User: The target is a dUTPase-like domain-containing protein: MYHILDVAKIVESFSCDSQLKYTQIHLGIDVCLADDEVIDVGSTKKVKTCAAVYNIPNTHYIQLEGISTNIGICSIGGVLNPDTFGYIHIYVKNTSLQSHALPKHMQLGSIFVKPFYDGCNIDYNIESP
The starting minibinder has 65 residues: SIRKILLELAKLALNTDDPEAVVEFLKKHGFNGIMYNRTPEQAYEKVKDFAEEYLEDEEKYLKSQ

Folding the sequences together gives this model.
Amino acid sequence: MYHILDVAKIVESFSCDSQLKYTQIHLGIDVCLADDEVIDVGSTKKVKTCAAVYNIPNTHYIQLEGISTNIGICSIGGVLNPDTFGYIHIYVKNTSLQSHALPKHMQLGSIFVKPFYDGCNIDYNIESP
Amino acid sequence: SIRKILLELAKLALNTDDPEAVVEFLKKHGFNGIMYNRTPEQAYEKVKDFAEEYLEDEEKYLKSQ
């Protein structure tokens, strides 16, 4: 199952409140493995996820957060610029001593929609009169 | 629906040699991000890459029904 995200519309739904335009938006765990994959020992492989984006506003970017597992499979996070279109891909590294068959829909991480000036939202919550 | 619009975009991109036709479709439906810092040719190539993968996924979905 693929999740197709209109990021600009998500941001628009929050921008009616001026305070929300300085907050990040957590898009949940839609960063799941799209198809069954085999990751060989010591390999790093670029894999497709179940998430696709098609409309990122130029005031925001997407941050991918990867995961580490106890079986030695790690996904590598990063930043997607506003010109990103289509399926999100993520790098998966096998740090173990065995090949691993990863089932589709395995969770590979999380995505956040962040404004370019995210740090000020934290300071804003410390009220001035 | 967004699935129907993306299917139309994919078909257009794979059946035309004209980057401007694809860019016009993108503008019409508000797909502005893909055109940021890209020429029409670059945006067209990006859409073609998406279209090839999307049509394969749509075919798999239909077979699974």
């Amino acid at each position: 199952m693929y999740h197709i995200l209109d990021v600009a519309k998500i941001v628009e739904s929050f921008s009616c409140d001026s305070q929300l335009k300085y907050t990040q938006i957590h898009l949940g765990i839609d960063v799941c493995l799209a198809d069954d994959e085999v990751i060989d020992v010591g390999s790093t492989k670029k894999v497709k996820t179940c998430a696709a984006v098609y409309n990122i506003p130029n005031t925001h970017y997407i941050q991918l957060e990867g995961i580490s597992t106890n079986i030695g499979i790690c996904s590598i996070g990063g930043v997607l610029n506003p010109d990103t279109f289509g399926y999100i891909h993520i790098y998966v590294k096998n740090t173990s001593l065995q090949s691993h068959a990863l089932p589709k829909h395995m969770q590979l991480g999380s995505i956040f929609v962040k404004p370019f000036y995210d740090g000020c939202n934290i300071d804003y919550n410390i009220e001035s009169p | 629906s967004i699935r129907k619009i993306l299917l139309e975009l994919a078909k257009l991109a794979l059946n035309t040699d004209d980057p401007e036709a694809v860019v016009e479709f993108l503008k019409k439906h508000g797909f502005n991000g893909i055109m940021y810092n890209r020429t029409p040719e670059q945006a067209y190539e990006k859409v073609k890459d998406f279209a090839e993968e999307y049509l394969e996924d749509e075919e798999k979905y239909l077979k699974s029904q």
Where is the site?

Reply: It spans the target's N-terminal residues, K48, the stretch from Y54 to N58, and a loop running from P82 to Y87. All structures and outcomes here are computed predictions, not laboratory measurements. The model cannot place the starting binder with confidence.

User: What does D57→N do, in the binder's fourth helix?

Reply: It gives a poorer predicted binder. The substitution removes a negative charge, but neither version docks reliably, so contacts cannot explain the result.

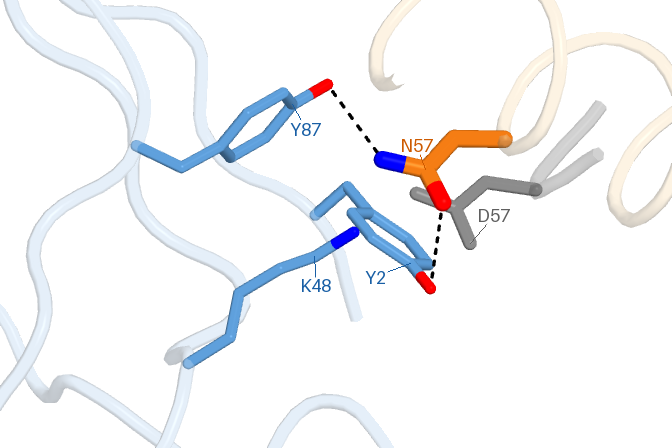
D57→N near target Y2, K48 and Y87, with the old side chain gray, the new one orange and target residues blue. Only one of the repeated predictions is pictured each time, with dashes for its possible hydrogen bonds; the text follows the consensus of the predictions, so the two can differ.

User: And I2→F, in the first helix?

Reply: Predicted affinity rises, making this the best design so far. The binder now has a credible pose, with F2 against target K9 and Y54. The ring may help by covering both the tyrosine and lysine's hydrocarbon stem.

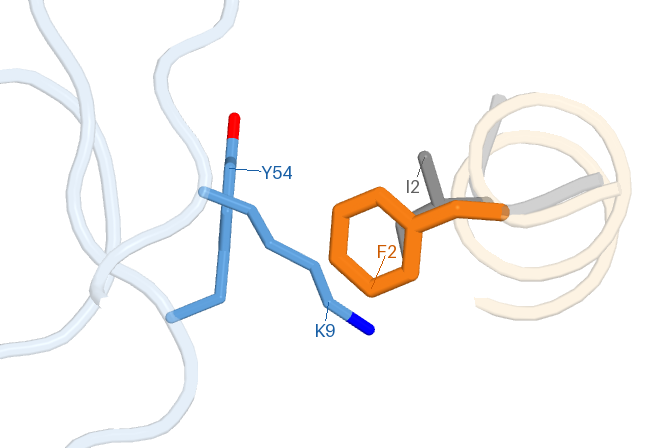
I2→F beside target K9 and Y54, with the old binder laid onto the new pose.

User: What about F31→T/I34→H/E53→F?

Reply: Predicted affinity falls sharply, and the pose becomes uncertain. Previously, loop residue F31 met target Y54, third-helix I34 met target F85, and fourth-helix E53 met target Y87. Making two hydrophobic contacts more polar could hurt, though no substitution is isolated.

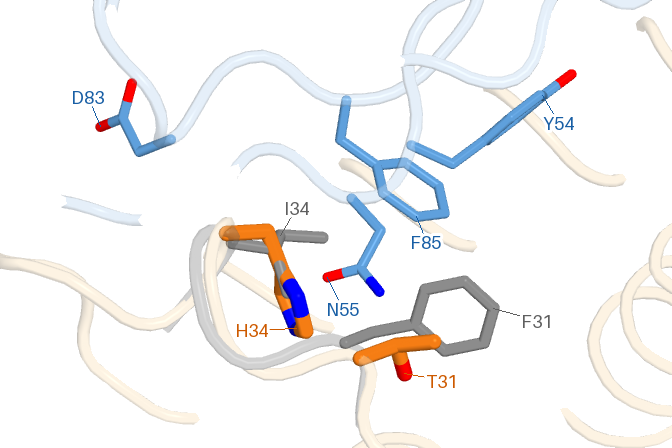
I34→H/F31→T laid onto the earlier pose, with target Y54, N55, D83 and F85.

User: How does F2→S fare?

Reply: The predicted effect is negative. Serine only grazes target K9 and Y54, and binder F31 moves from target Y54 to N55. New contacts, including a salt bridge from binder E53 to target K48, apparently fail to make up for the ring. F2 stays.

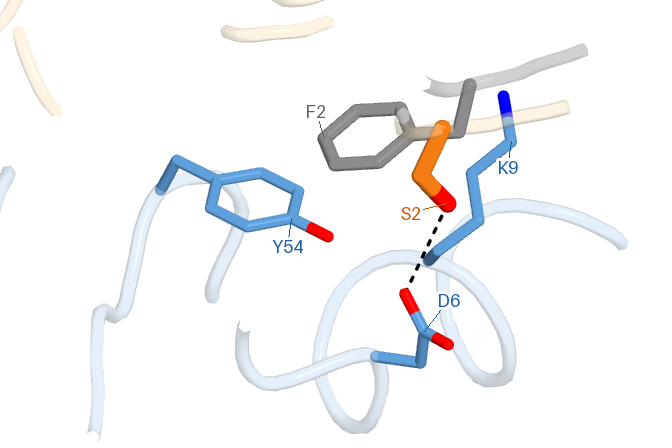
F2→S with target D6, K9 and Y54.

User: And F50→Y/E53→Y/E58→S, all in the fourth helix?

Reply: This is a much poorer predicted binder, with no dependable placement. Binder F50 lay against target Y54, F85, G86 and Y87, where an added hydroxyl might be hard to accommodate. E53 touched target Y87, while E58 had no consistent partner. Their effects cannot be separated.

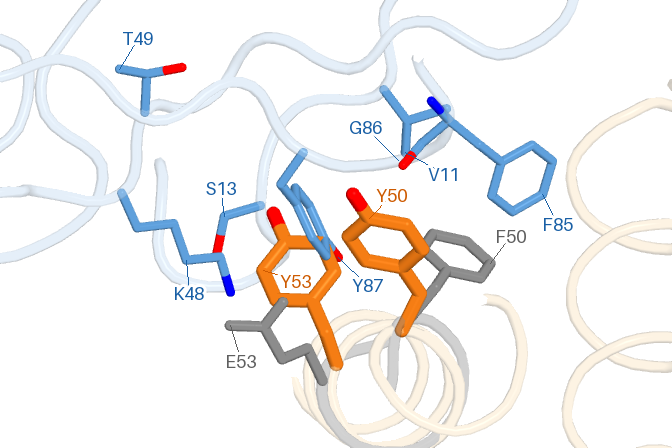
F50→Y/E53→Y laid onto the earlier pose, with target residues including K48, F85, G86 and Y87.

User: What happens with F2→S/F31→I/N32→T?

Reply: It is a better predicted binder and becomes the best design so far. Binder S2 touches target I4 and hydrogen-bonds to target Y54. I31 keeps the contact with that tyrosine, while F50 loses its own, and T32 skims target N55 as asparagine did. Binder L6 gains target I4, and L9 and V47 gain target F85. Since serine alone was unfavorable, its effect seems to depend on the accompanying substitutions.

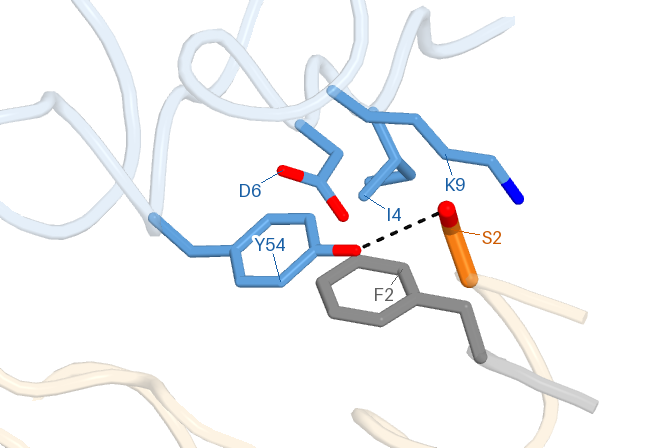
F2→S with target I4, D6, K9 and Y54.

User: What about F50→I/E53→W/Y61→G?

Reply: By the model, it is far less likely to bind. No clear pose survives. The design gives up F50's ring against target F85 to Y87, E53's salt bridge to target K48, and Y61's contact with target M1. Glycine may also loosen the fourth helix.

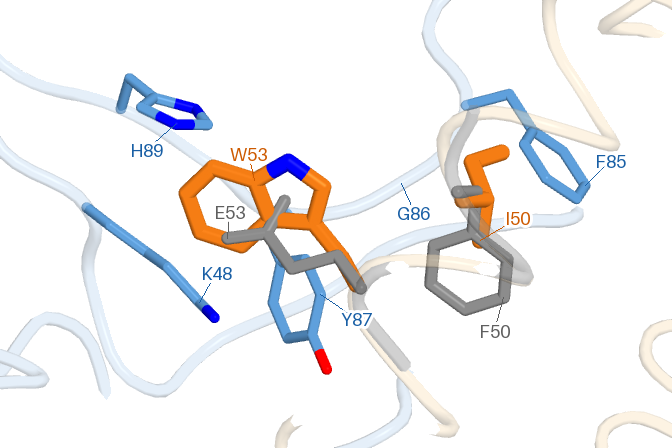
E53→W/F50→I laid onto the earlier pose, with target K48, F85, G86, Y87 and H89.

User: And K46→R/E53→R/D57→S?

Reply: The predicted effect is strongly negative, leaving the placement unresolved. Binder K46 lay against target F85. E53 and D57 both paired with target K48, and D57 hydrogen-bonded to target Y2 and Y87. Removing both acids and putting arginine near that lysine plausibly turns attraction into repulsion.

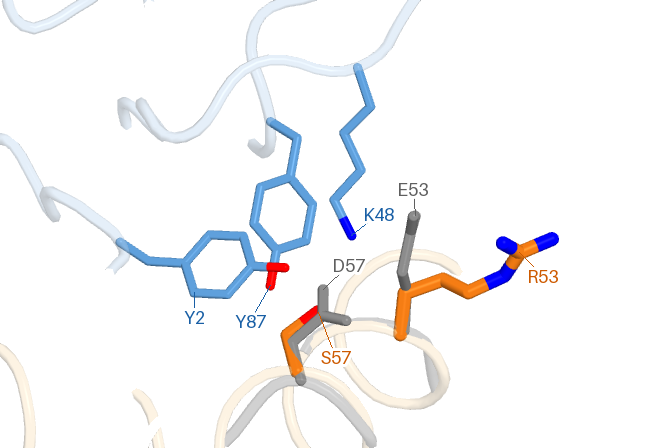
E53→R/D57→S laid onto the earlier pose, with target Y2, K48 and Y87.

User: What does V47→F do?

Reply: Predicted affinity falls. This fourth-helix position still touches target F85, and binder Y36 gains target D83. However, binder L6, L9 and Y61 lose target I4, F85 and M1, respectively. The larger ring may crowd a spot that valine already fills.

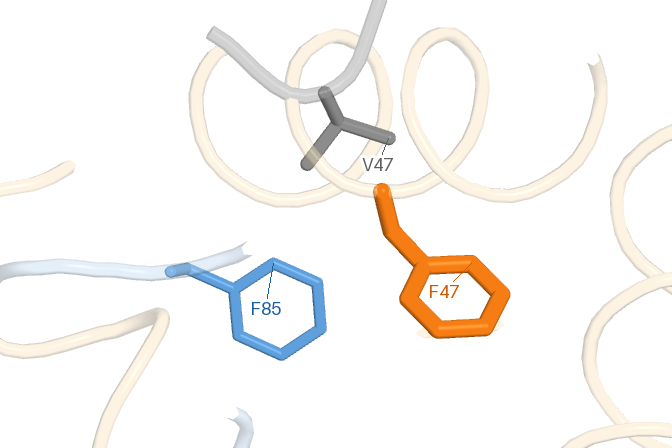
V47→F beside target F85.

User: How about I34→L/R38→H/D57→S?

Reply: That makes a poorer predicted binder. Binder L34 retains target F85, but loop residue H38 touches target D83 without arginine's hydrogen bond to its backbone. S57 just brushes target Y87, lacking aspartate's salt bridge and hydrogen bonds. Binder S2 and L6 also lose contacts. The missing polar bonds are a plausible cause.

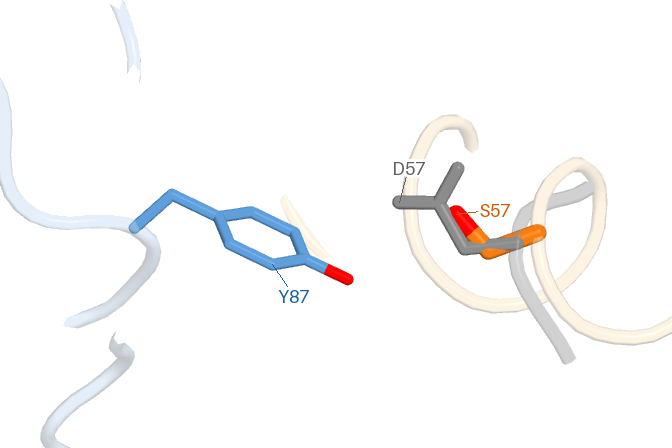
D57→S near target Y87, with the old binder laid onto the new pose.

User: And E53→Y alone?

Reply: The model rates it less likely to bind. Tyrosine still rests against target K48 and Y87 but cannot form the salt bridge, and binder L9 loses target F85. This suggests that position 53 contributes charge as well as packing.

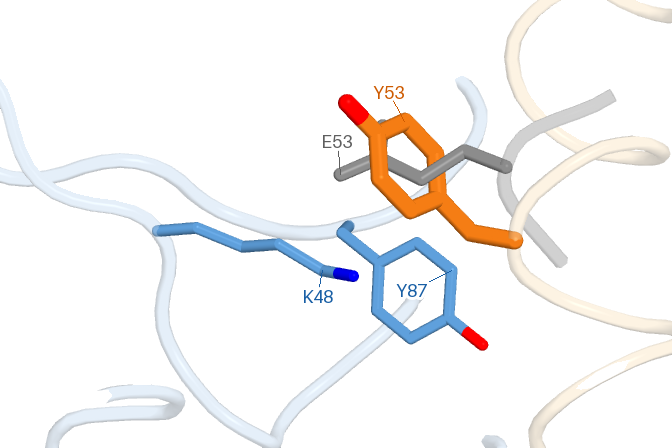
E53→Y with target K48 and Y87.

User: What about N37→R/R38→Y/Y61→F?

Reply: The predicted effect is negative. Binder R37 reaches target D83, where asparagine had no regular contact. But Y38 hardly meets D83, giving up the backbone hydrogen bond, and F61 loses target M1. Shifting arginine by one position does not appear to replace those interactions.

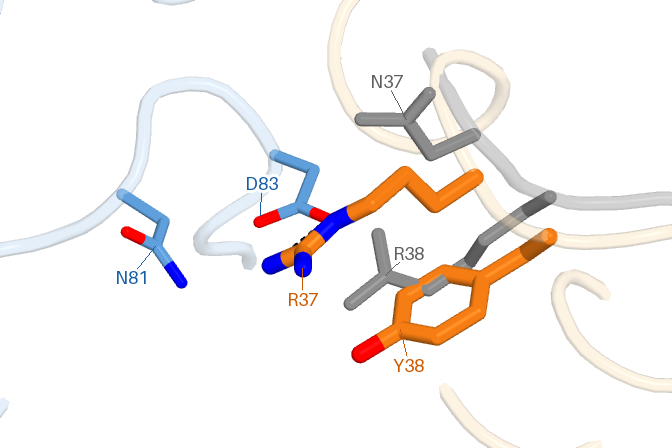
N37→R/R38→Y with target N81 and D83.

User: And I31→H/V47→T/Y54→Q?

Reply: Predicted affinity falls steeply, and the model no longer settles on a pose. Binder I31, V47 and Y54 covered target Y54, F85 and I4, respectively. All three replacements are more polar, which probably suits these hydrophobic partners badly.

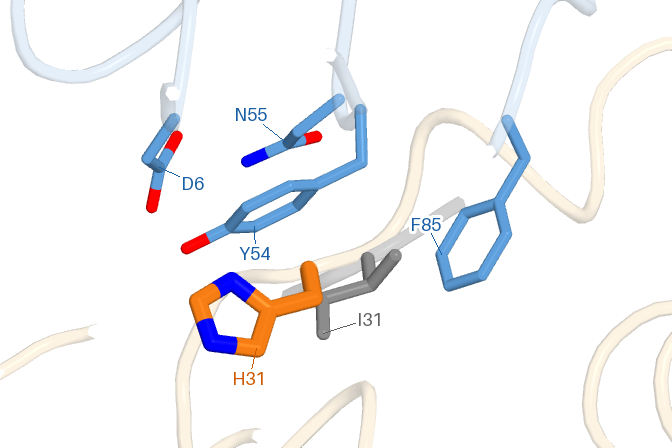
I31→H with target D6, Y54, N55 and F85.

User: What does Y44→K do?

Reply: Predicted affinity is essentially unchanged. Neither side chain at this fourth-helix position makes lasting contact with the target, which may explain the tolerance. Y44 is kept.

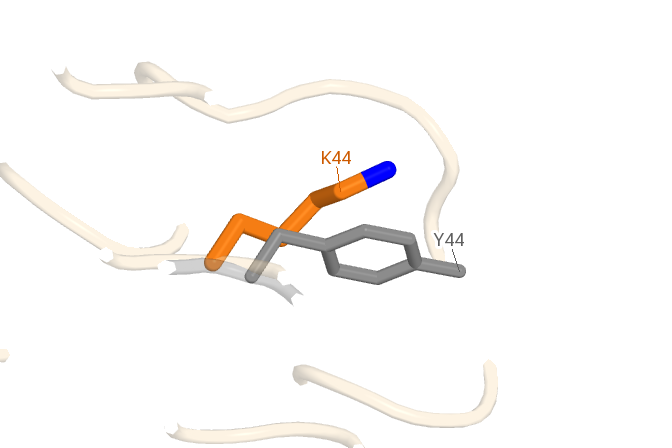
Y44→K, with no target residue close enough to draw.

User: How does L9→R/K46→E/Y54→E fare?

Reply: It is a far poorer predicted binder, without a trustworthy pose. Binder L9 and K46 lay against target F85, and binder Y54 against target I4. Burying new charges there would probably be costly, although the blame cannot be divided.

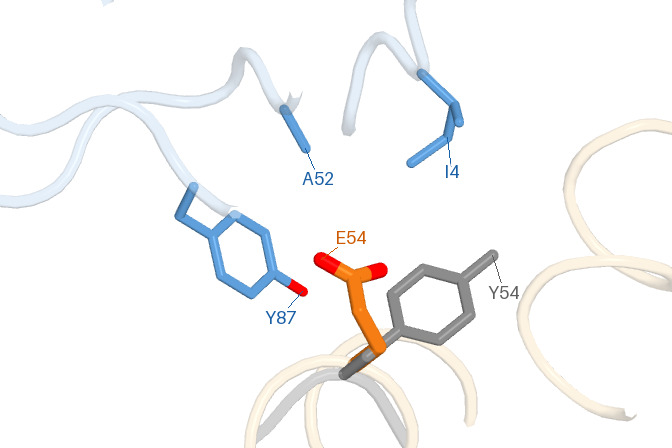
Y54→E laid onto the earlier pose, with target I4, A52 and Y87.

User: And V47→W/F50→L/D57→R?

Reply: The predicted effect is large and negative, and the docking becomes uncertain. Tryptophan may crowd target F85, as phenylalanine seemed to. Leucine removes the ring against target F85 to Y87, and arginine reverses a charge that paired with target K48. Any of these could contribute.

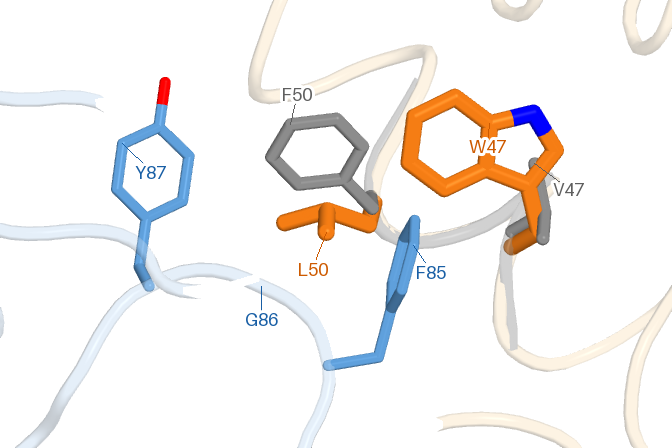
F50→L/V47→W laid onto the earlier pose, with target F85, G86 and Y87.

User: What about R38→T alone?

Reply: By the model, it is less likely to bind. Threonine scarcely reaches target D83, and the backbone hydrogen bond disappears. The binder shifts: T32 gains a backbone hydrogen bond to target N55, but binder L6 and Y54 lose target I4, and L9 loses target F85. Arginine's reach may help hold the pose.

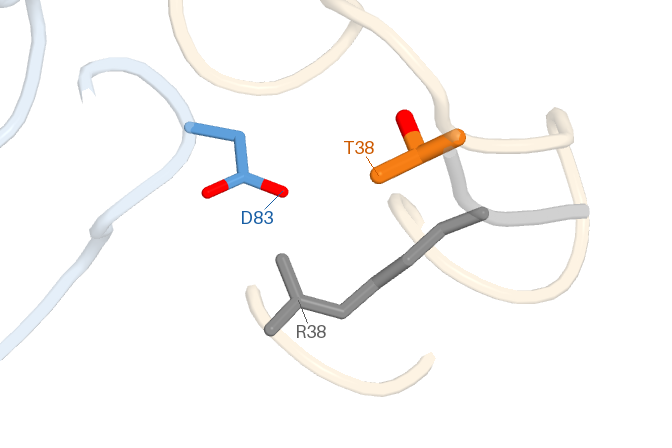
R38→T near target D83.

User: And G33→W/N37→Y/Y54→F?

Reply: Predicted affinity rises greatly, so this is now the best design so far. In the third helix, G33 only skimmed the target, whereas W33 lies along target N55, I56, P57 and N58, with a backbone hydrogen bond to N55. Y37 hydrogen-bonds to target I56's backbone and covers target P82 and D83, while binder F54 keeps target I4.

Binder L26 and I31 also gain target F85, though R38's backbone bond and contacts from S2 and Y61 are lost. The two new rings probably fill unused surface, but no substitution can be credited alone.

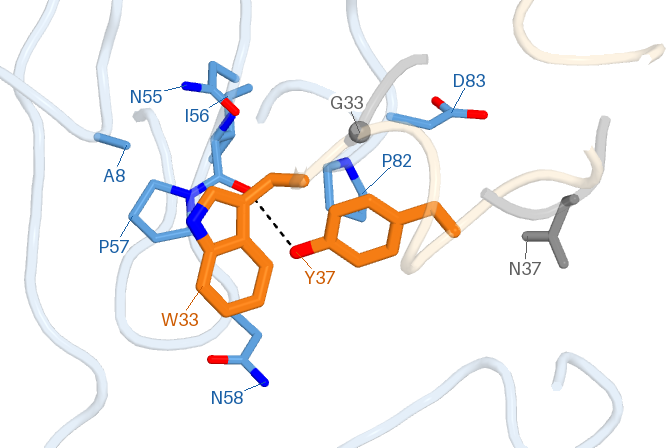
G33→W/N37→Y with target A8, N55 to N58, P82 and D83.

User: What happens with W33→Y/Y36→R/E53→L?

Reply: The model finds it much less likely to bind. Binder Y33 loses target P57, N58 and the bond to N55, instead bonding to target P82's backbone. R36 keeps target N58 and bonds to I56's backbone, while L53 loses the salt bridge to target K48.

The pose shifts, bringing binder D57 near the like-charged target D35 and costing L6, L9 and L26 their hydrophobic contacts. The new hydrogen bonds apparently cannot compensate.

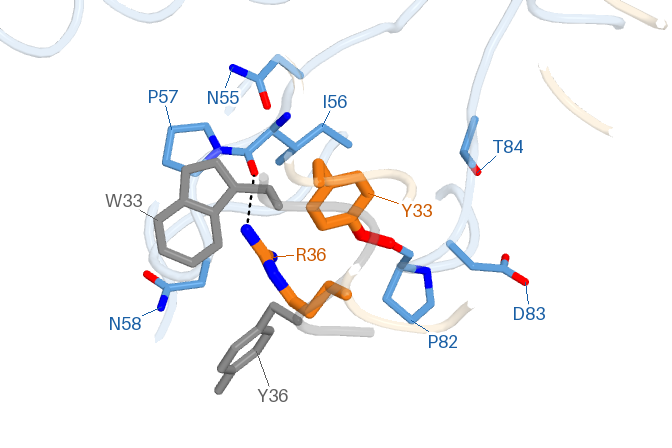
W33→Y/Y36→R with target N55 to N58 and P82 to T84.

User: Which design is best overall?

Reply: The one carrying I2→S/F31→I/N32→T/G33→W/N37→Y/Y54→F: SSRKILLELAKLALNTDDPEAVVEFLKKHGITWIMYYRTPEQAYEKVKDFAEEFLEDEEKYLKSQ

It is a far better predicted binder than the start, with a confidently modelled interface.

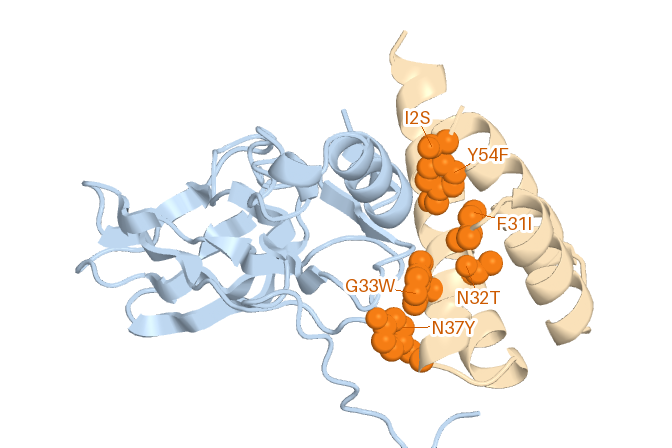
The whole final complex, with the target pale blue, the binder pale orange and side chains that differ from the start as orange spheres.

User: What does this target want from a binder?

Reply: The predictions favor a hydrophobic center around target F85, supplied by binder L9, L26, I31, I34, V47 and F50, with F50 extending to target Y87. Binder L6 and F54 cover target I4. Large aromatics at binder positions 33 and 37, favorable as part of a combined change, cover target N55 to N58 and P82 to D83, while binder residues 30, 32 and 33 make backbone hydrogen bonds to target N55.

Around that center they favor complementary charges: acidic E53 and D57 for target K48, and long, basic R38 and K46, which form salt bridges with target D83 in the final design.

They disfavor a bulky ring at binder position 47, shortening R38, and removing either acid. Designs that put polar or charged groups into the hydrophobic center or replace F50 also fare badly in the model, though that evidence comes from combined substitutions.